Target, antibiotic biosynthesis monooxygenase from Nitrososphaera: MALADQLVEKRALLEGMVFVAIADIELKKGKEEEFKKWFLQSNRVLARQDGFIARKLLKSPNGSQHRIMVIMESKEAFAKMHTTSEHAKLHTEALAFMARPPKISAYDSVS

Starting antibody Fv, with heavy chain (HC) and light chain (LC) each numbered sequentially: VH: EVKLEESGGGLVQPGGSMKLSCVASGFNFEYYVMNWVRQSPEKGLDWVAEIWSKVLNYVTHYAESVKGRFTISRDDSKNSVYLQMNNLRPEDTGIYYCTPYSTEESYWGQGTLVTVSA VL: DVVMTQTPLSLPVSLGDQASISCRSSQSLQFRNGNNDLHWFLQKPGQSPKLLIYKASNRASGVPERFSGSGSGTDFTLKISRVEAEDLGVYFCSQGKRSPQTFGGGTKLEIK

The two are predicted to dock like this:
């Protein structure tokens, strides 16, 4: 793929309005590395969903706080993803790593 | 097996009130956006209201024609969605369906008829 | 809101004819992965709508092969290769990409 084509594709991915969901999560003690492995595999499953753009596991640079950031083309696509059997299975598996249910906040892009 | 059972319709005079109910089964109801859609001979299928999942804070939206008069709500523990309709008008007449926001399988019940007539 | 425009509003046919119904949306229904969030329903008299085609081109379970959907972006077509009596009724397109879900005005497939 020519460099110009890659730049056009990258620009297209960043253009347009997006929906961002952020989950504050607390992992059980000693589960961080296993969760990271699970998370990478789970992204491969979820990447096939309509409207999926990206899903990232974040950690505070100065602490132990973890967050999951999900970027979708729309909140409708995010809502539809939650209705799939693949997502339901992954959600149940994720909860097994967590000390308490995640707290989710959501944002529409404004630019 | 997905099932949707709408109820609560009937005959009502203009200006009256009515509450519709829908009980769902066969899917993980709490994760779905739920809609009310109505059908009339004059307008065909016409979206009325939606209520989003708990994850999205139960956000609601309404068609402009019903805003301020209708209220959608849900009870995830009963797999139920409701539509409170106030100040009913003749143009609100139709068959009301509750539908999940999913299109890969047919998720329509039989509907409940609302007739607003003097 | 995404406006869905269906043509024709009435489609008289003889049994065995090919039928073609058009649906146009005011905004693209295509996701970045190429899938289109455009769906077709058939409503027979006295019945609730039934899903016929999902994501523009996929037949729902139990739908005969004579039904096919095509198109992308803003322009979509439903074709019936050989109309049978059981195919008569009103056809609706719908979109679910953007809230609220919206529907075409319907196409009545009826005997000449």
């Amino acid at each position: 793929m020519a460099l110009a084509d890659q730049l056009v594709e990258k620009r297209a991915l960043l253009e347009g309005m997006v929906f961002v969901a952020i989950a504050d999560i607390e992992l059980k003690k000693g589960k961080e590395e296993e969760f990271k492995k699970w998370f990478l595999q789970s992204n491969r499953v979820l990447a096939r969903q309509d409207g999926f753009i990206a899903r990232k596991l974040l950690k505070s640079p100065n602490g132990s706080q973890h967050r999951i950031m999900v970027i979708m083309e729309s909140k409708e696509a995010f809502a539809k993803m939650h209705t799939t059997s693949e997502h339901a299975k992954l959600h149940t598996e994720a909860l097994a790593f967590m000390a308490r249910p995640p707290k989710i906040s959501a944002y529409d892009s404004v630019s | 097996e997905v099932k949707l059972e709408e109820s609560g319709g009937g005959l009502v005079q203009p200006g009256g009130s009515m509450k519709l109910s829908c009980v769902a089964s066969g899917f993980n109801f709490e994760y779905y956006v739920m809609n009310w859609v109505r059908q009339s001979p004059e307008k065909g299928l016409d979206w009325v209201a939606e209520i989003w999942s708990k994850v999205l804070n139960y956000v609601t939206h309404y068609a402009e024609s019903v805003k301020g008069r209708f209220t959608i709500s849900r009870d995830d523990s009963k797999n139920s969605v409701y539509l409170q309709m106030n100040n009913l008008r003749p143009e609100d007449t139709g068959i009301y369906y509750c539908t999940p926001y999913s299109t890969e399988e047919s998720y329509w019940g039989q509907g409940t008829l609302v007739t607003v007539s003097a | 809101d995404v406006v869905m425009t269906q043509t024709p509003l009435s489609l008289p046919v003889s049994l065995g004819d090919q039928a073609s119904i058009s649906c146009r949306s005011s905004q693209s229904l295509q996701f970045r992965n190429g899938n289109n969030d455009l769906h077709w329903f058939l409503q027979k008299p006295g019945q609730s709508p039934k899903l016929l085609i999902y994501k523009a081109s996929n037949r729902a379970s139990g739908v005969p092969e004579r039904f096919s959907g095509s198109g992308s972006g803003t322009d979509f077509t439903l074709k019936i290769s050989r109309v049978e009596a059981e195919d008569l009724g009103v056809y609706f397109c719908s979109q679910g990409k953007r809230s609220p879900q919206t529907f075409g005005g319907g196409t009545k497939l009826e005997i000449k």

Every structure and every verdict on binding here came from prediction, not measurement.

## Step 1: HC 101

The swap was Y to K at HC position 101, in CDR-H3. It was predicted to bind better than the starting design and became the incumbent.

The tyrosine had rested against target E76. The lysine lay farther along the same helix, against A79 and K80, and made a backbone hydrogen bond with T83. HC H61 and HC T103 also reached target K75 and K80, respectively, and LC K97 gained a backbone hydrogen bond with target S74. A slender, flexible side chain may have let the loops settle more closely along the helix than the ring had.

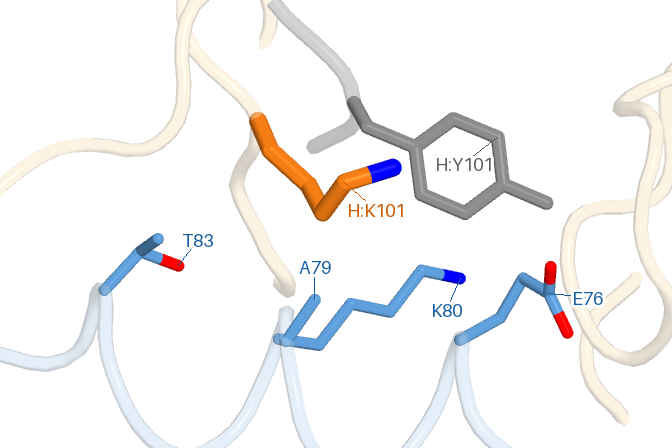
HC Y101K with target E76, A79, K80 and T83, showing the old side chain in gray, the new one in orange and the target's residues in blue. In every panel, a dashed line is a polar contact in that particular model; a bond that most other predictions lack is treated as absent in the text.

## Step 2: HC 101 and LC 99

This step combined K to R at HC position 101 with S to G at LC position 99, in CDR-L3. The modelled interaction got stronger, and both swaps were carried forward.

HC R101 gave up the lysine's contacts and sat near target K80, a like charge that would ordinarily be unwelcome. However, HC E105 now formed a salt bridge with K80, and HC Y32 hydrogen bonded to the backbone of target T83. LC S99 had packed against target E76 and hydrogen bonded to it; the glycine held E76 through a backbone hydrogen bond. The new polar contacts may have outweighed the repulsion and some lost CDR-H2 packing, though neither swap could be credited separately.

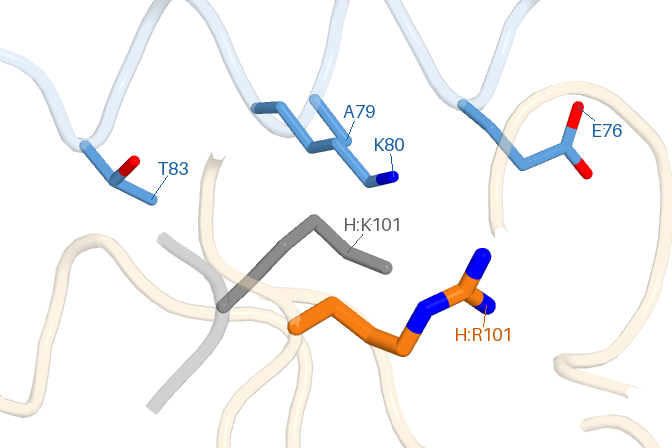
HC K101R with target E76, A79, K80 and T83.

## Step 3: HC 31 and HC 101

Y to L at HC position 31, in CDR-H1, came with R to N at HC position 101. The pair scored below the incumbent and was dropped.

At HC 31, both tyrosine and leucine only grazed the target around H82 and T83. HC N101 removed the like-charge pairing but hardly reached target K80 or T83. Meanwhile K80 lost its contacts with HC T103, HC E105 and LC G96. That loosening probably cost more than was gained elsewhere, including a hydrogen bond from HC N57 to the backbone of target I104.

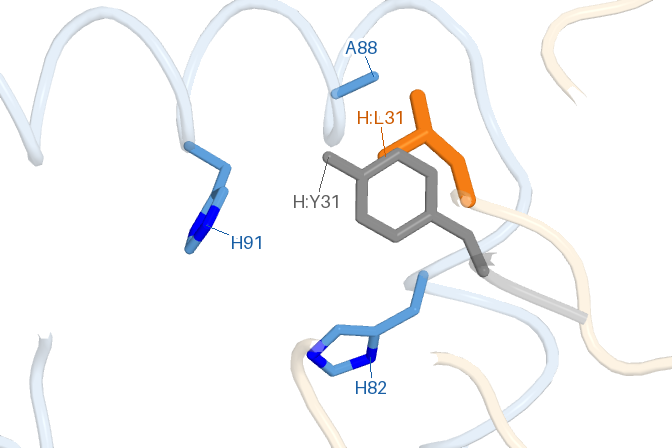
HC Y31L with target H82, A88 and H91.

## Step 4: HC 102 and LC 96

The swaps were S to L at HC position 102, in CDR-H3, and G to K at LC position 96, in CDR-L3. The calculation strongly disfavored them, and the incumbent stayed.

HC S102 had been marginal near target K80 and T83, and the leucine found no lasting contact. LC G96 had made a backbone hydrogen bond with target K80, whereas the lysine merely brushed E76. The salt bridge from HC E105 to K80 also disappeared. A long, positive side chain plausibly fitted poorly where a backbone had approached a target lysine, although the HC swap may have contributed.

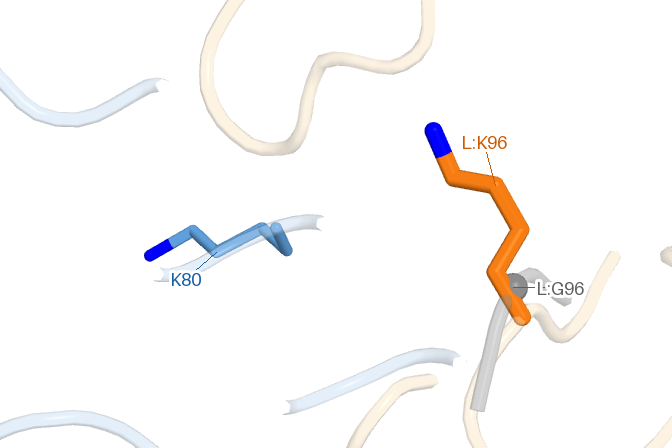
LC G96K with target K80.

## Step 5: HC 32 and HC 52

Here Y to F at HC position 32, in CDR-H1, accompanied W to Q at HC position 52, in CDR-H2. Together they were predicted to stabilize the complex, giving a new incumbent.

HC F32 kept the ring against target T83 but, lacking a hydroxyl, lost the hydrogen bond to its backbone. HC W52 had packed against target K75 and A79, which the glutamine only skimmed. Nearby, HC V55 gained packing with target H82 and HC L56 with K75. Removing the bulky indole may have let these aliphatic neighbours seat better, but that swap was not tested alone.

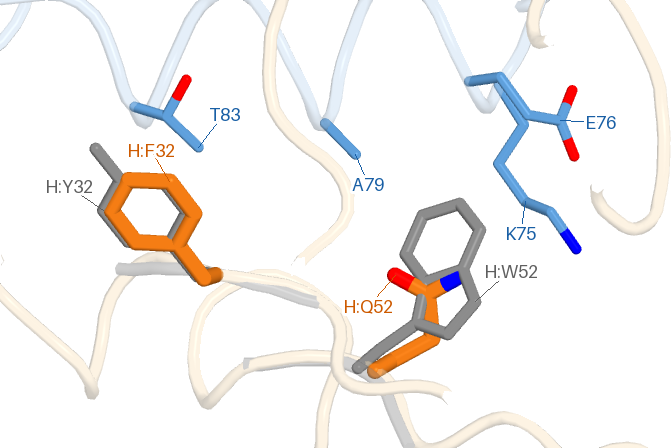
HC W52Q and HC Y32F with target K75, E76, A79 and T83.

## Step 6: HC 103 and LC 99

T to I at HC position 103, in CDR-H3, was paired with G to Y at LC position 99. The modelled interaction became much weaker, so neither was kept.

HC T103 had lain against target K80, and the isoleucine made no steady contact. LC Y99 retained the backbone hydrogen bond with target E76 and added packing there. Around it, however, LC F31 left target A77 and LC K97 lost its bond with target S74. The large ring may have displaced neighbouring LC residues, a cost that could not be separated from the loss at HC 103.

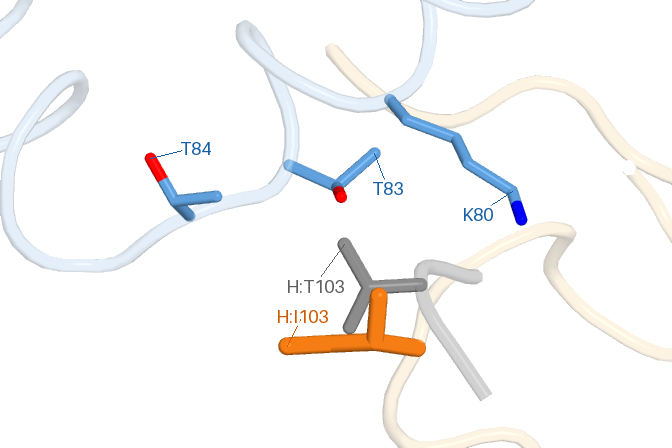
HC T103I with target K80, T83 and T84.

## Step 7: HC 28 and LC 98

This step made N to D at HC position 28, in CDR-H1, and R to L at LC position 98, in CDR-L3. It scored far below the incumbent and was discarded.

Neither residue at HC 28 engaged the target consistently. LC R98 had hydrogen bonded to the backbone of target E73, in the loop leading into the helix. Leucine has no side-chain donor and made only glancing contact with target E76. LC F31 also slipped off target A77, while LC R32 gained a bond to the backbone of target E15. Losing a positive donor beside an acidic patch seemed the likelier cause.

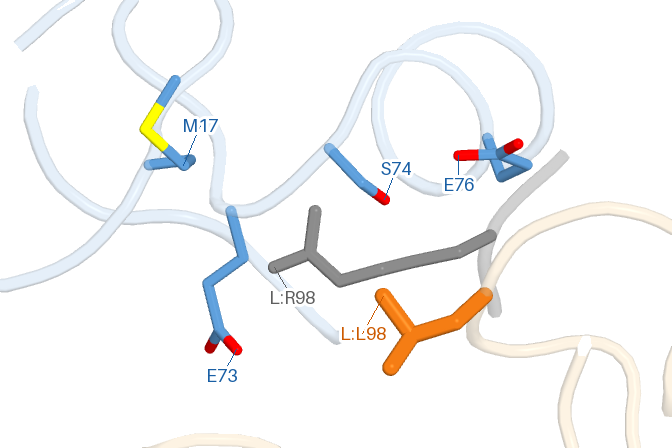
LC R98L with target M17, E73, S74 and E76.

## Step 8: HC 56

A single swap, L to F at HC position 56 in CDR-H2, was predicted to bind worse. The leucine stayed.

It had packed against target F19, on a strand, and the helix residues K75 and F78. Phenylalanine kept those contacts and added A79, but HC V55 lost its packing with target F78 and H82. An aromatic ring might seem a natural partner for this hydrophobic patch, yet it apparently took up room at its neighbour's expense.

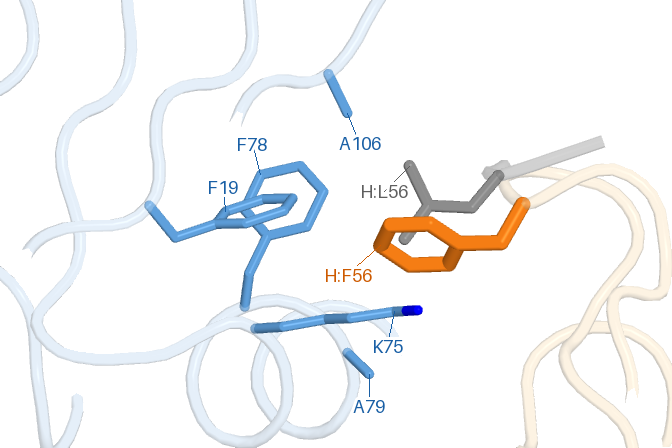
HC L56F with target F19, K75, F78, A79 and A106.

## Step 9: HC 31 and HC 32

Y to K at HC position 31 was combined with F to Y at HC position 32. The calculation favored the pair, and this design took over as the incumbent.

HC K31, like the tyrosine before it, lay only loosely near target A79, H82, T83 and H91. The restored HC Y32 packed against target T83 as phenylalanine had, without recovering its earlier hydrogen bond. The contacts did not explain the gain.

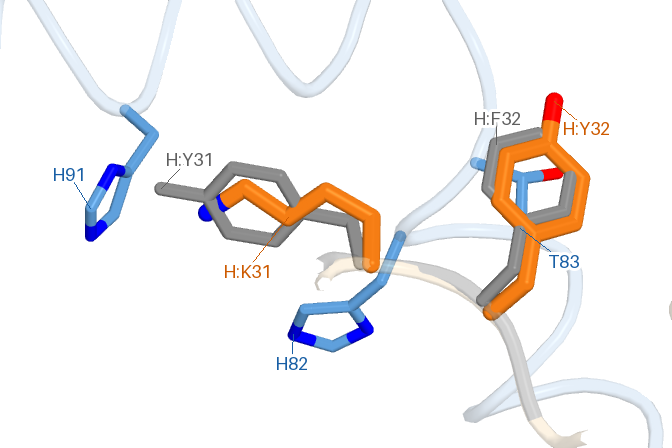
HC Y31K and HC F32Y with target H82, T83 and H91.

## Step 10: LC 32 and LC 99

The swaps were R to K at LC position 32, in CDR-L1, and G to Y at LC position 99. Predicted binding was much worse, and the incumbent was retained.

LC K32 preserved the arginine's packing and backbone hydrogen bond with target E73 but no longer reached I53, on a strand. LC Y99 pressed against target K75 and E76, this time without the backbone bond. HC E50 lost its salt bridge with target K75, and HC V55 came off target F78 and H82. The shorter reach at LC 32 and the added bulk at LC 99 could both have mattered.

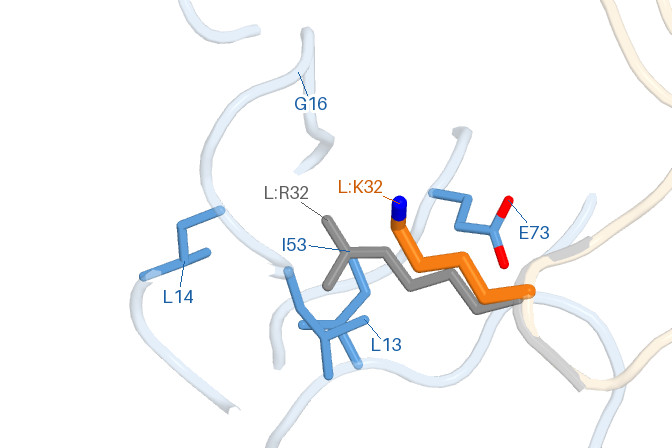
LC R32K with target L13, L14, G16, I53 and E73.

## Step 11: LC 96

G to S at LC position 96, made alone, weakened the modelled interaction and was not carried forward.

The glycine's backbone hydrogen bond with target K80 vanished, and serine made only faint contact with E76. HC E105 lost both its packing and its salt bridge with K80, and LC F31 left target A77. Since small, neutral serine broke the same bonds to K80 that had broken in step 4, the position probably needed glycine's compactness or backbone freedom.

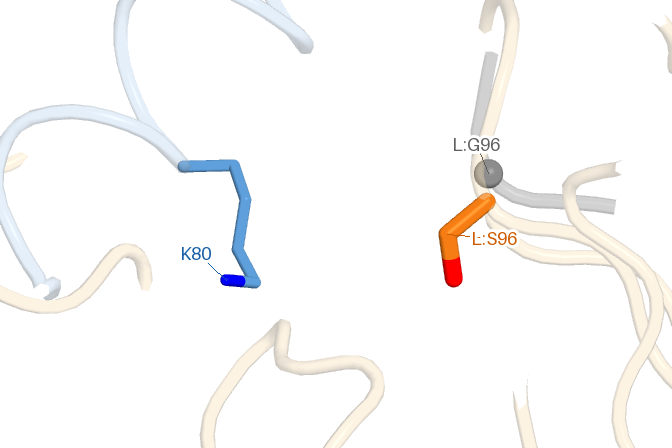
LC G96S with target K80.

## Step 12: HC 105

The swap of E to S at HC position 105, in CDR-H3, was predicted to destabilize the complex. The incumbent kept its glutamate.

That side chain had packed against target K80 and formed a salt bridge with it. Serine, shorter and uncharged, had no stable target contact. With no other contact changing, this was fairly direct support for the value of an acid reaching K80.

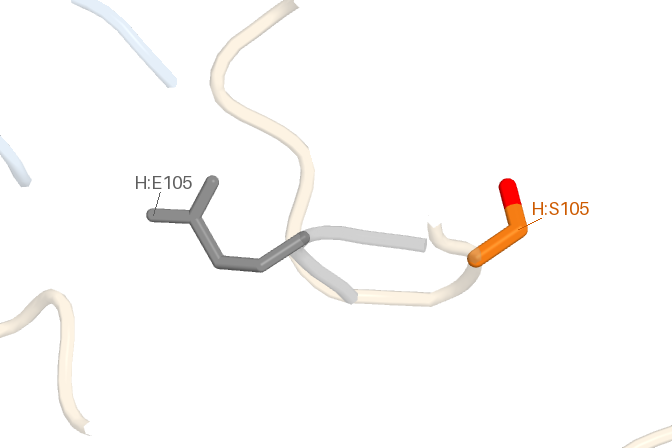
HC E105S, with the old binder laid onto the new pose and no target residue close enough to be drawn.

## Step 13: HC 56 and LC 31

L to I at HC position 56 came with F to L at LC position 31, in CDR-L1. The result scored well below the incumbent, a large drop, and both were set aside.

HC I56 still touched target F19 and F78 but lost K75. LC F31 had covered target D50, G51, E73 and A77, whereas leucine reached only D50 and E73. LC N35 also stopped packing against target D50, and LC K97 lost its salt bridge with target E73. Both swaps preserved hydrophobicity, so shape was the likely problem, particularly the loss of a broad ring spanning the target's loops.

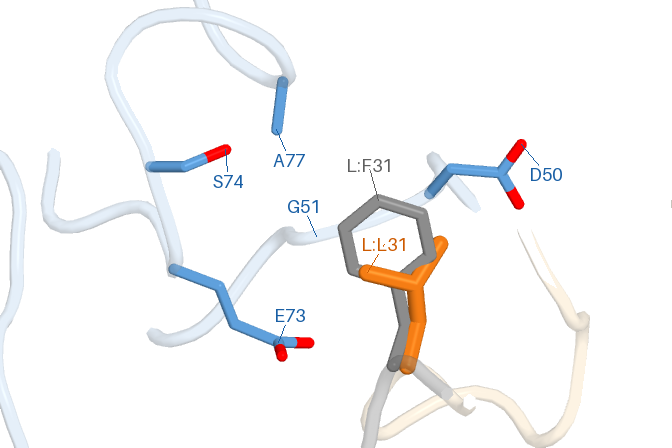
LC F31L with target D50, G51, E73, S74 and A77.

## Step 14: HC 101 and HC 102

This step paired R to K at HC position 101 with S to T at HC position 102. The calculation disfavored it, leaving the incumbent in place.

HC K101 no longer sat close to target K80 and only brushed E76 and T83. HC T102 was as peripheral to K80 as the serine had been. The clearest change was that HC E105 lost its packing and salt bridge with K80. As in step 3, relief of the like-charge pairing came with loss of that bridge, suggesting that the arrangement of CDR-H3 mattered more than the repulsion.

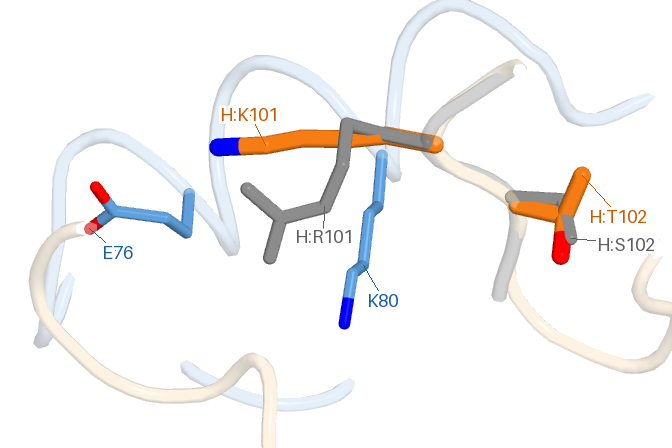
HC R101K and HC S102T with target E76 and K80.

## Step 15: LC 99

With G to V at LC position 99 as the only swap, the design was predicted to bind worse, and glycine was kept.

Valine packed against target E76 but gave up the backbone hydrogen bond. HC E105 lost its packing with target K80, and LC F31 its contact with target A77. Taken with the tyrosine steps, this suggested that bulk here disturbed surrounding contacts more than its own packing repaid.

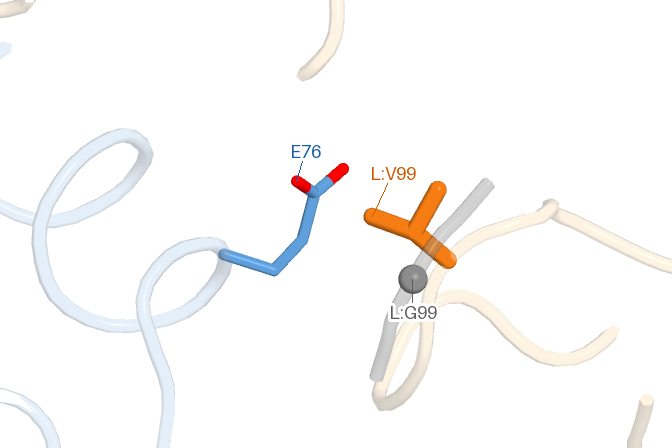
LC G99V with target E76.

## Step 16: LC 32 and LC 55

R to H at LC position 32 was tried with K to Y at LC position 55, in CDR-L2. The modelled interaction weakened sharply, and neither swap survived.

LC H32 kept the contacts with target E73 but exchanged I53 for A12. LC K55 had formed a salt bridge with target D50; tyrosine replaced it with hydrogen bonds to D50 and K80. HC T103 and HC E105 both stopped packing against target K80. Removing positive charge from beside the acidic loops probably hurt, and neutral hydrogen bonds did not appear to compensate.

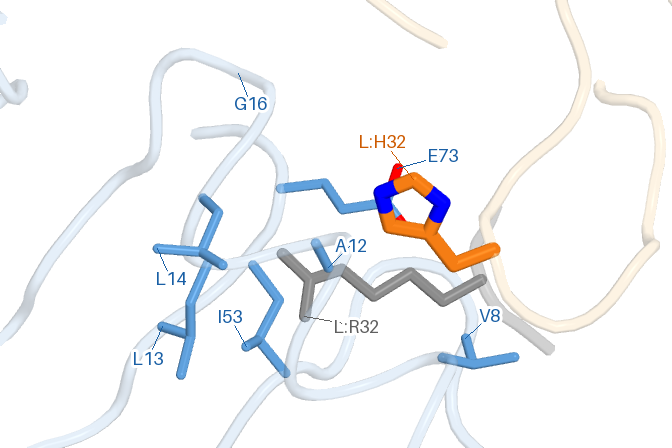
LC R32H with target V8, A12, L13, L14, G16, I53 and E73.

## Step 17: HC 31 and HC 101

The swaps were K to Y at HC position 31 and R to L at HC position 101. They scored below the incumbent and were not adopted.

HC 31 remained at the fringe, with the same light contacts. HC L101 removed the like-charge pairing and packed against target E76 and K80, while HC E105 lost its packing with K80 but kept the salt bridge. These modest changes did not clearly account for the decline or show which swap caused it.

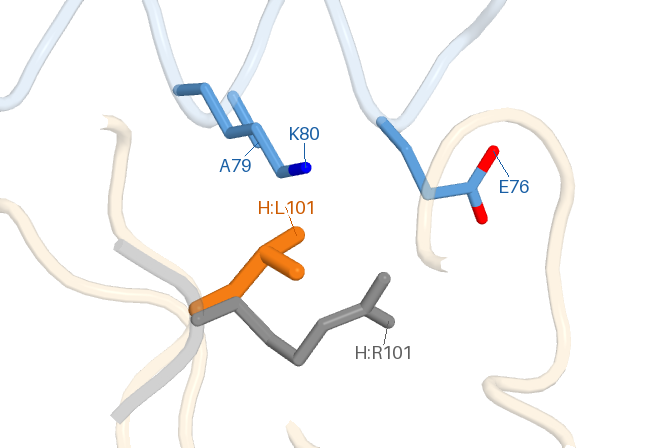
HC R101L with target E76, A79 and K80.

## The resulting design

The best design overall was the incumbent from step 9: VH: EVKLEESGGGLVQPGGSMKLSCVASGFNFEKYVMNWVRQSPEKGLDWVAEIQSKVLNYVTHYAESVKGRFTISRDDSKNSVYLQMNNLRPEDTGIYYCTPRSTEESYWGQGTLVTVSA VL: DVVMTQTPLSLPVSLGDQASISCRSSQSLQFRNGNNDLHWFLQKPGQSPKLLIYKASNRASGVPERFSGSGSGTDFTLKISRVEAEDLGVYFCSQGKRGPQTFGGGTKLEIK

It differed from the start by Y to K at HC position 31, W to Q at HC position 52, Y to R at HC position 101 and S to G at LC position 99. It was predicted to bind far better than the start, with a confidently modelled interface.

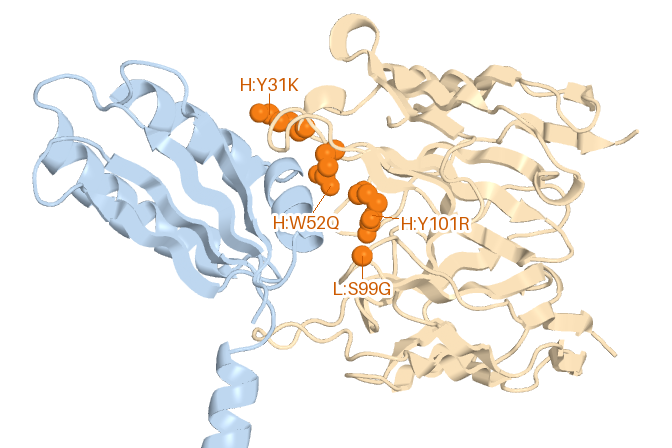
The whole final complex, with the target in pale blue, the binder in pale orange and the side chains that differ from the start as orange spheres.

## What the predictions favored for this target

Along the target's helix, the predictions favored acids facing its lysines: HC E105 and LC D37 at K80, and HC E50 at K75. They also favored glycine at LC 96 and LC 99, whose backbones bonded with target K80 and E76. Single swaps supported HC E105 and both glycines. HC T103 packed against target K80, and arginine at HC 101 belonged to the best design despite its like charge, although it was never tested alone.

At the target's acidic loops, the favored designs offered positive charges and hydrogen-bond donors. LC K55, N33 and N35 met target D50, while LC R32, K97 and R98 met target E73, with the ring of LC F31 spanning both loops. The hydrophobic patch around target F19 and F78 suited the aliphatic pair HC V55 and L56, and target T83 took an aromatic ring at HC 32.

The calculations argued against adding side chains at the CDR-L3 glycines, enlarging HC 56 to a ring, or removing the charged partners of target D50, E73 and K80. Even conservative replacements at LC 31 and LC 32 appeared only in disfavored pairs. Extra packing at a swapped residue was generally a poor trade when its neighbours lost their hold.